The starting design is an antibody Fv that sits against a haloacid dehalogenase-like hydrolase from Mycosphaerellales, making most of its contacts through the heavy chain. Every structure described here, and every gain or loss in binding, is a computational estimate rather than a measurement.

Target: MATSEKNVVFDVVGTLVGYEVLNEAIDKRMGDRLRAQGIEPSFMGYTWIEVAEREYTYLSMSGKYVTFAGCFEQLFWRILFKAGIVNARDFASTDDLTYIMEEGYMKLQLRPGAS

Starting design: VH: QVQLQQSGPGLVKPSGTLSLTCAVSGASITGYDYLSWVRQSPGRGLEWIGGIYHRGITYYSPSLKSRVTMSVDQPKNQFSLHLTSVTAADTAVYYCARSLYYSSYWGQGTLVTVSS VL: DIQLTQSPSSLSVSVGDRVTITCRASQAISNYFAWYQQKPGKAPKLLLYAVSRLASGVPSRFSGSGSGTDFTLTISSLQPEDFATYYCQHYGSITFFGGGTKVEIK

Computed backbone of the complex, before any changes:
Amino acid sequence: MATSEKNVVFDVVGTLVGYEVLNEAIDKRMGDRLRAQGIEPSFMGYTWIEVAEREYTYLSMSGKYVTFAGCFEQLFWRILFKAGIVNARDFASTDDLTYIMEEGYMKLQLRPGAS
Amino acid sequence: QVQLQQSGPGLVKPSGTLSLTCAVSGASITGYDYLSWVRQSPGRGLEWIGGIYHRGITYYSPSLKSRVTMSVDQPKNQFSLHLTSVTAADTAVYYCARSLYYSSYWGQGTLVTVSS
Amino acid sequence: DIQLTQSPSSLSVSVGDRVTITCRASQAISNYFAWYQQKPGKAPKLLLYAVSRLASGVPSRFSGSGSGTDFTLTISSLQPEDFATYYCQHYGSITFFGGGTKVEIK
């Protein structure tokens, strides 16, 4: 059966998301630990978003949609591993992830003047 | 705090179009949120109508997909539901919802009656 | 075409009781599974997502479990504010709700 899904594209005229709050949450919670490993918090934040966008796109192509937040949250441990932290569960905790999701992800906003 | 305020007519004539709008306050619609509509008819449970996922990827309930569209007006911080060719079976309380991570915010509900 | 069947459709219980509500899927489904609470005249409220994870502000007396076709919501010690109707949901690309379970005071 062909699904007659309608592709509703957001009108993105002048709309941009600011990721500074996410990077600041990562920095505040884990910044010293990350820098001790040679990892900048802003690069972690950038990489985490980029990987989540690609993973989400893959899931949407397979017909297995999840919320972006769910996809993003699941990738936390993989991002640390990809950054060279072999024992991510010894390096970070679920409390660290929760802080970043609450103080970073949930506070993402449009950039000033974008609307 | 984040609030969802619904608007739209509560009475629609048969064969007409049901149109509802959900305005979000206390947070911006960024595209990282999940936006949905759900209805509940008398004596029935909850029925999902459709949802808008990240990047505007939209799915609709198979039973409604030929008659439903949803849209986002990001500058106005609103999203909308349109259901065409309505009948008495479409009489229900309609809810909008916005989900971000483990939080879910719902509108107050709008009773829409399909009657001549 | 997934159908979610909740049982029981209603139950009468007392404050302090342990409450168990089940939801059976017509075929095996993923862990994209949630529970909602709804009180009369109010919008539904998310309780649990991803089978067992508590939504924001939900007390720890609520718990969820299950996989495949069988899923369970448990309230360990029912409180007066827990009398409500509970719905299960599969939230894959297309979302389905169960028929609901009304939890009433005995």

Numbering is sequential along each chain, and antibody residues are marked heavy or light. In CDR-H1, heavy Y32 lies among target V17, Y19, F68 and L108. It joins heavy H54 and R55 of CDR-H2 in polar contacts around target E53. In CDR-H3, heavy L100, Y101 and Y102 cover a helical surface around target M106, while light R53 forms a salt bridge with target E73. Each variant is built on the best design so far, the incumbent, and compared with it.

Heavy S28P is worth a look because it is predicted to impair binding. The CDR-H1 serine rests against target L110, and with proline the antibody has no reliable pose. Proline restricts the backbone and removes its amide hydrogen, which may not suit this loop.

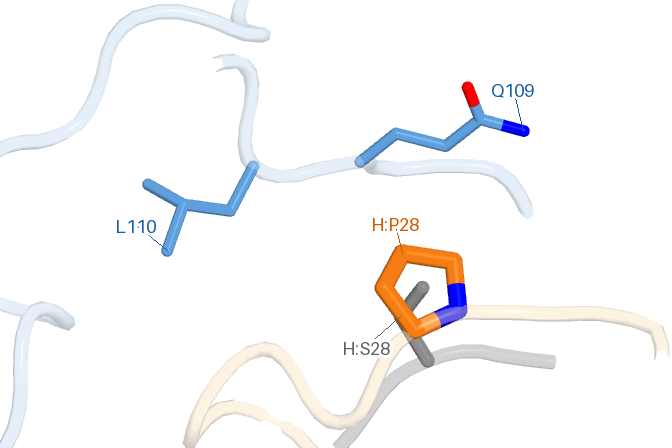
Heavy S28P beside target Q109 and L110, with the old side chain gray, the new one orange and target residues blue. These views use one predicted model apiece and draw its polar contacts as dashes; the description keeps to bonds found in a majority of the models.

The predicted effect of heavy Y32V with heavy Y102F is a large reduction in binding. Valine removes the ring that fills a hydrophobic patch and the hydroxyl that bonds to target Y19 and E53. Phenylalanine lacks the hydroxyl that bonds to target E102. No dependable pose emerges, and the cost of each edit cannot be separated.

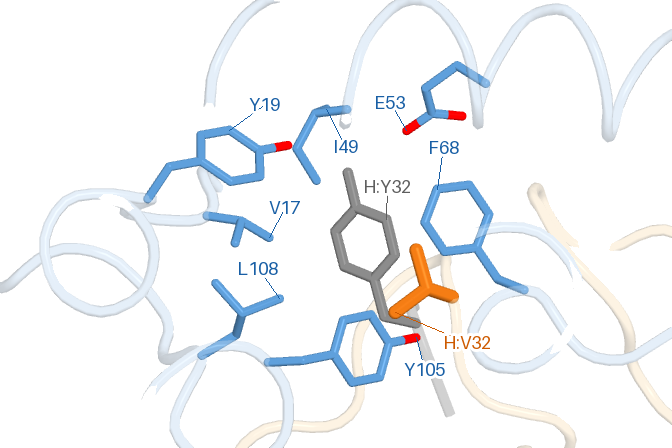
Heavy Y32V, overlaid on the earlier pose, among target V17, Y19, E53, F68 and L108.

The light S93V variant's engagement with the target likely fades. The CDR-L3 serine lies against target Y65, and a branched, nonpolar replacement may fit poorly there, although the variant's placement is too uncertain to tell.

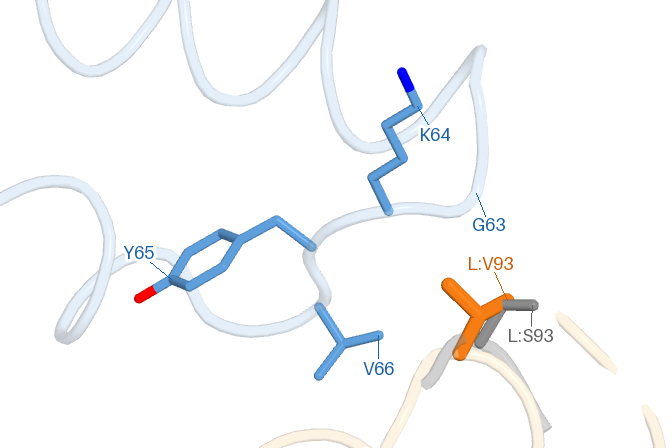
Light S93V near target K64, Y65 and V66.

Introduced into this binder, heavy S103Y is a predicted setback. The serine only grazes target M106 from CDR-H3. A ring might crowd the loop, but without a trustworthy pose the contacts offer no explanation.

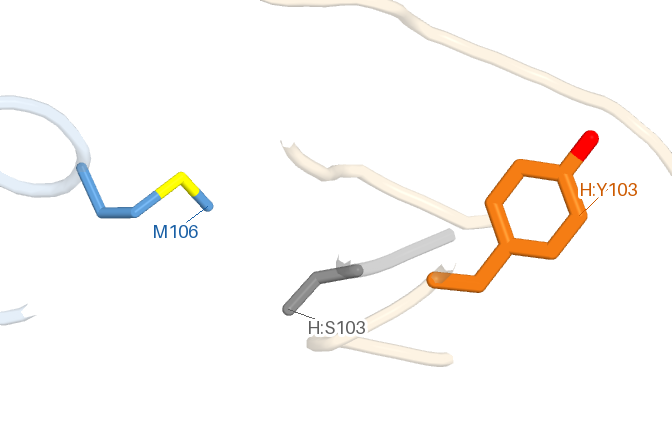
Heavy S103Y next to target M106.

Heavy Y59D merits attention because it sharply impairs modelled binding. This CDR-H2 tyrosine both presses against target Y65 and hydrogen bonds to it. A short, charged aspartate probably cannot replace that packing, and the variant finds no convincing pose. The starting design remains the incumbent.

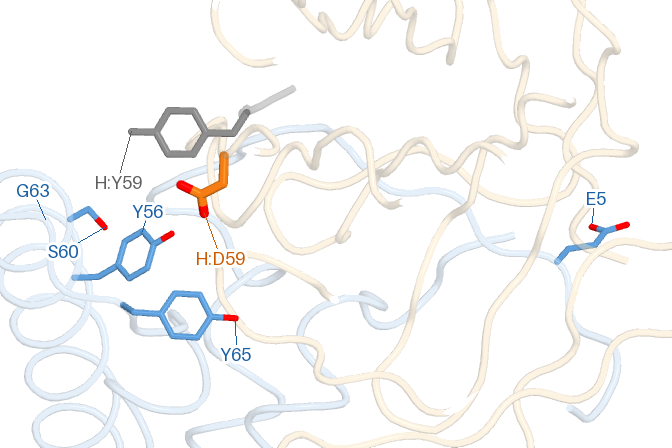
Heavy Y59D with target E5, Y56 and Y65.

The computed effect of heavy Y101W with heavy Y102R is a large improvement in binding. Tryptophan keeps the tyrosine's contacts with target A69, E73, M101 and M106, including a hydrogen bond to E73, and extends to target T98, E102 and Y105. Arginine replaces a hydrogen bond to target E102 with a salt bridge. A broader ring and a positive charge plausibly suit this hydrophobic surface edged with glutamates, though neither edit can be credited alone.

The pose also shifts. Light Y32 gains contact with target Y65 and a bond to the backbone of target T67, while heavy Y32 loses its backbone bond with target Y105 and heavy Y59 its packing against target Y65. Both edits are carried forward in the new incumbent.

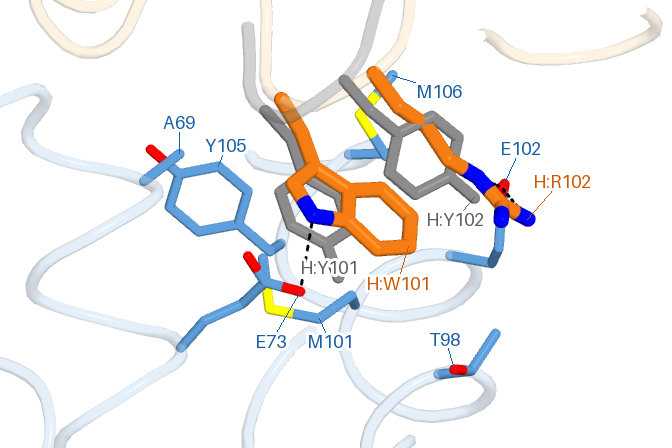
Heavy Y101W and Y102R against target E73, M101, E102, Y105 and M106.

With heavy H54F, engagement likely weakens. Phenylalanine still touches target Y56 and F68 but cannot make histidine's hydrogen bond to target E53. Bonds from heavy R55 to target T57 and from light Y32 to target T67 also disappear. The site appears to need a polar group as well as a ring.

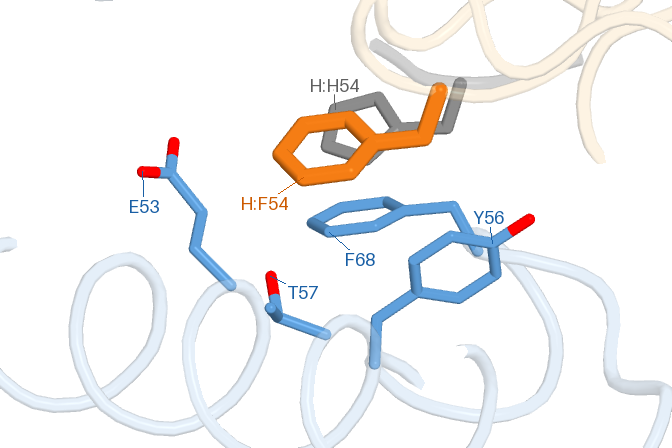
Heavy H54F among target E53, Y56, T57 and F68.

Introduced together, heavy S28P and light S93D are a setback for predicted binding. Proline touches target Q109 as well as L110, and aspartate, like the serine before it, only brushes target Y65. Some contacts form elsewhere, but heavy T30 loses target Q109 and heavy W101 loses target A69 and Y105. Those losses may outweigh the gains.

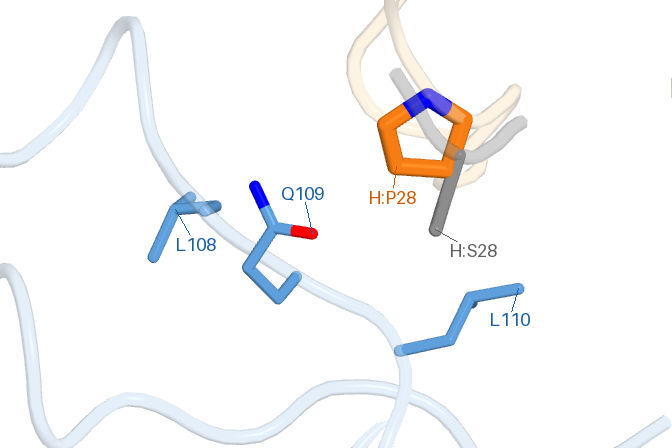
Heavy S28P alongside target L108, Q109 and L110.

Heavy Y53V is worth a look because it is predicted to improve binding. The CDR-H2 tyrosine leans on target Y65, whereas valine scarcely reaches target Y56 and Y65. Reduced contact does not explain the gain, though a smaller side chain may ease crowding. This variant becomes the incumbent.

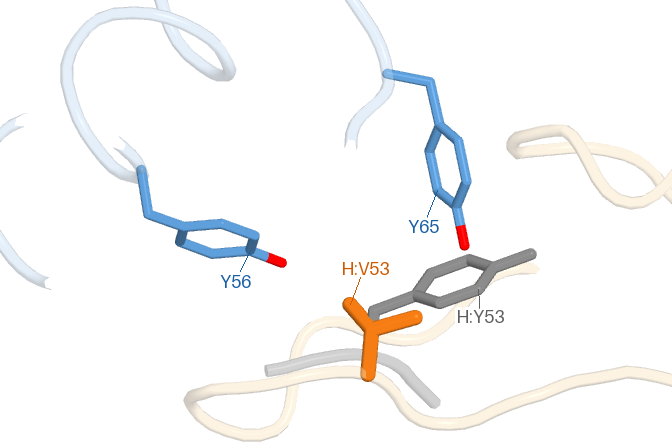
Heavy Y53V near target Y56 and Y65.

Judged against that incumbent, the effect of heavy Y59K is a reduction in computed binding. The tyrosine now lies against target S4, K6 and Y65, while lysine merely skims target E5. Heavy P75 also loses target S115. Since aspartate fared badly too, the ring seems more useful here than either charge.

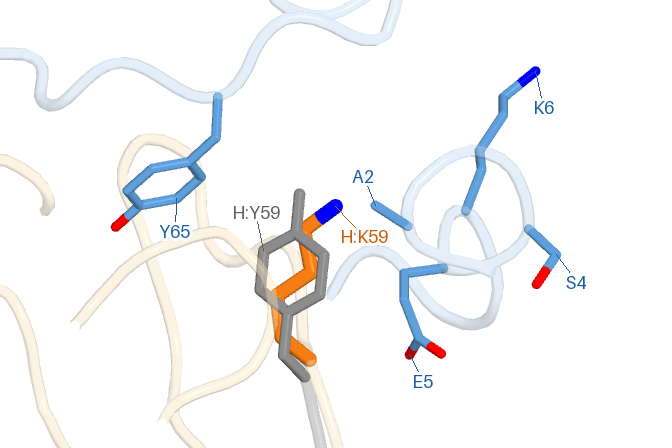
Heavy Y59K with target S4, E5, K6 and Y65.

With heavy S28R and heavy I57D, engagement likely fades. Arginine keeps the serine's contact with target L110 but drops target Q109. Aspartate trades isoleucine's packing against target K6 for a salt bridge, and among other rearrangements heavy T30 loses target V17. A new charge pair need not repay the packing given up.

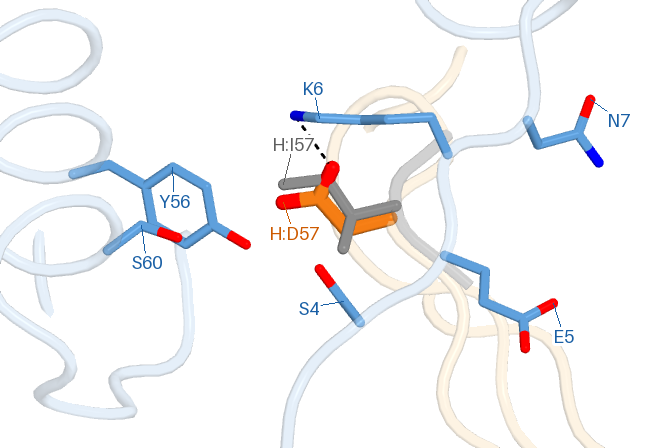
Heavy I57D near target E5, K6 and N7.

Made together, heavy T30F and heavy I57Q are a predicted setback. Phenylalanine keeps target Q109 and reaches L108 and L110, but leaves target V17. Heavy Y32 also loses that valine while gaining target Y105. Glutamine gives up target K6 for a glancing contact with target M1. Either edit could be responsible.

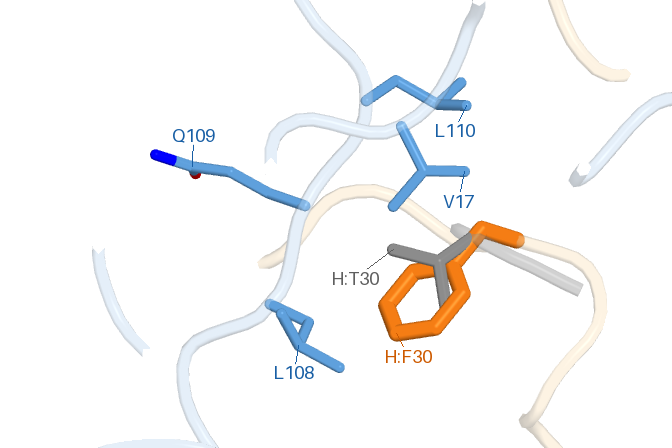
Heavy T30F among target V17, L108, Q109 and L110.

Heavy G31D merits attention because it greatly impairs modelled binding. The glycine has no consistent target contact, and the variant cannot be placed reliably, so contacts do not explain the loss. CDR-H1 may need glycine's backbone freedom or small size.

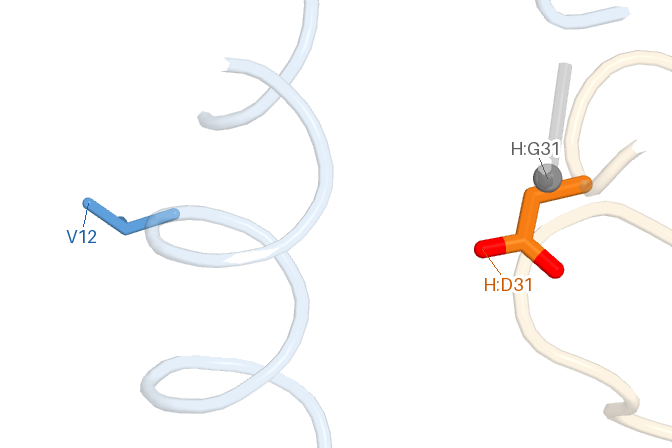
Heavy G31D beside target V12.

The expected effect of light R53K with light S93G is a large reduction in binding. Lysine keeps the positive charge but loses the salt bridge to target E73, perhaps for lack of arginine's reach. Glycine retains little of the serine's contact with target Y65. Heavy Q74 and W101 also lose target L110 and Y105, respectively, and neither edit can be blamed alone.

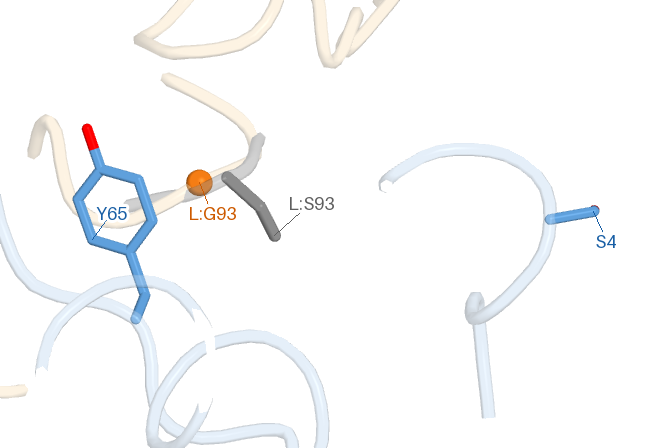
Light S93G near target S4 and Y65.

With heavy G31E and heavy V53H, engagement likely falls steeply. Histidine strengthens valine's faint contact with target Y65 and adds a hydrogen bond, but glutamate brings a negative charge close to target E53, where glycine made no steady contact. Contacts with target Q109, L110 and S115 are lost elsewhere. Repulsion is plausible and agrees with the poor showing of heavy G31D, though this pair does not isolate it.

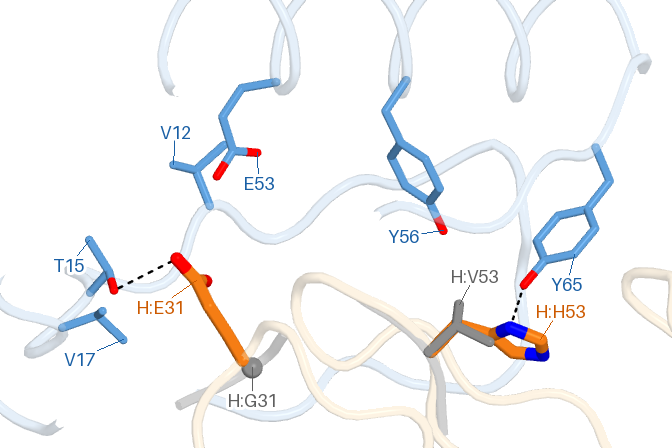
Heavy G31E and V53H with target V17, E53, Y56 and Y65.

Introduced alone, heavy T30V is a major setback for predicted binding. Threonine touches target V17 and Q109, while the similarly sized valine holds no lasting contact. The pose shifts, bringing heavy D33 to target A69 but costing heavy Y32 its contact with target V17 and its bond to target Y19. The threonine hydroxyl may help position the loop.

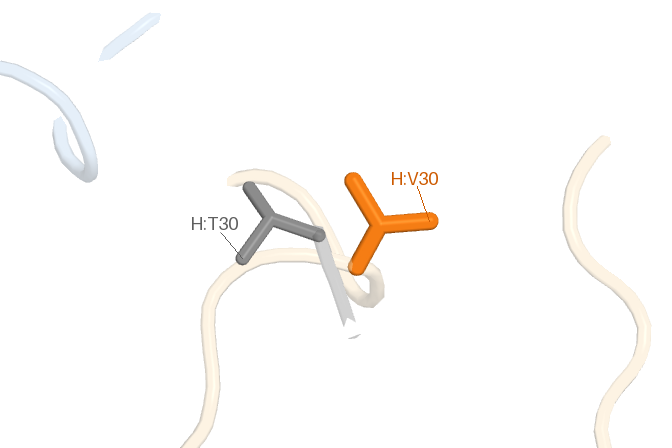
Heavy T30V, with the earlier binder overlaid on the variant's pose.

The best design overall carries heavy Y53V, Y101W and Y102R. It is predicted to bind far better than the starting design, with a confidently modelled interface.

Final design: VH: QVQLQQSGPGLVKPSGTLSLTCAVSGASITGYDYLSWVRQSPGRGLEWIGGIVHRGITYYSPSLKSRVTMSVDQPKNQFSLHLTSVTAADTAVYYCARSLWRSSYWGQGTLVTVSS VL: DIQLTQSPSSLSVSVGDRVTITCRASQAISNYFAWYQQKPGKAPKLLLYAVSRLASGVPSRFSGSGSGTDFTLTISSLQPEDFATYYCQHYGSITFFGGGTKVEIK

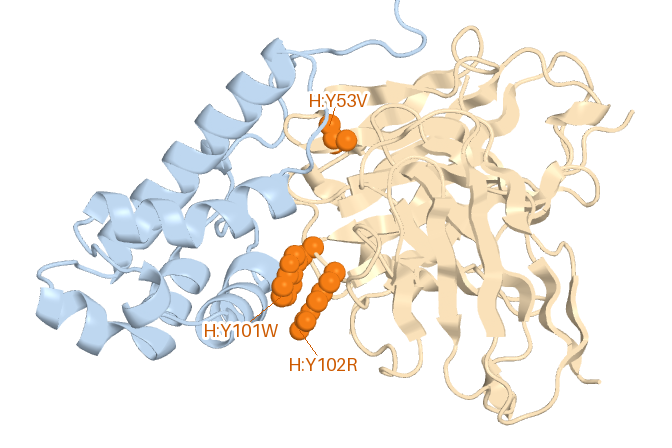
The final complex, with the target pale blue, the binder pale orange and the side chains that differ from the start as orange spheres.

The predictions favor a large aromatic and a positive side chain together at heavy 101 and 102, where tryptophan covers the helical patch around target M101, Y105 and M106 and arginine pairs with target E102. Target E73 is served by that tryptophan and light R53, and target E53 by the hydrogen bond donors heavy Y32, H54 and R55. Around target Y65, the preferred arrangement is a compact valine at heavy 53, a tyrosine at heavy 59 and a small, polar serine at light 93.

The predictions also favor keeping heavy S28, T30 and G31 in CDR-H1. The edits to avoid are proline at heavy 28, a nonpolar replacement at heavy 30, an acid at heavy 31, a ring without a polar group at heavy 54 and a charge at heavy 59.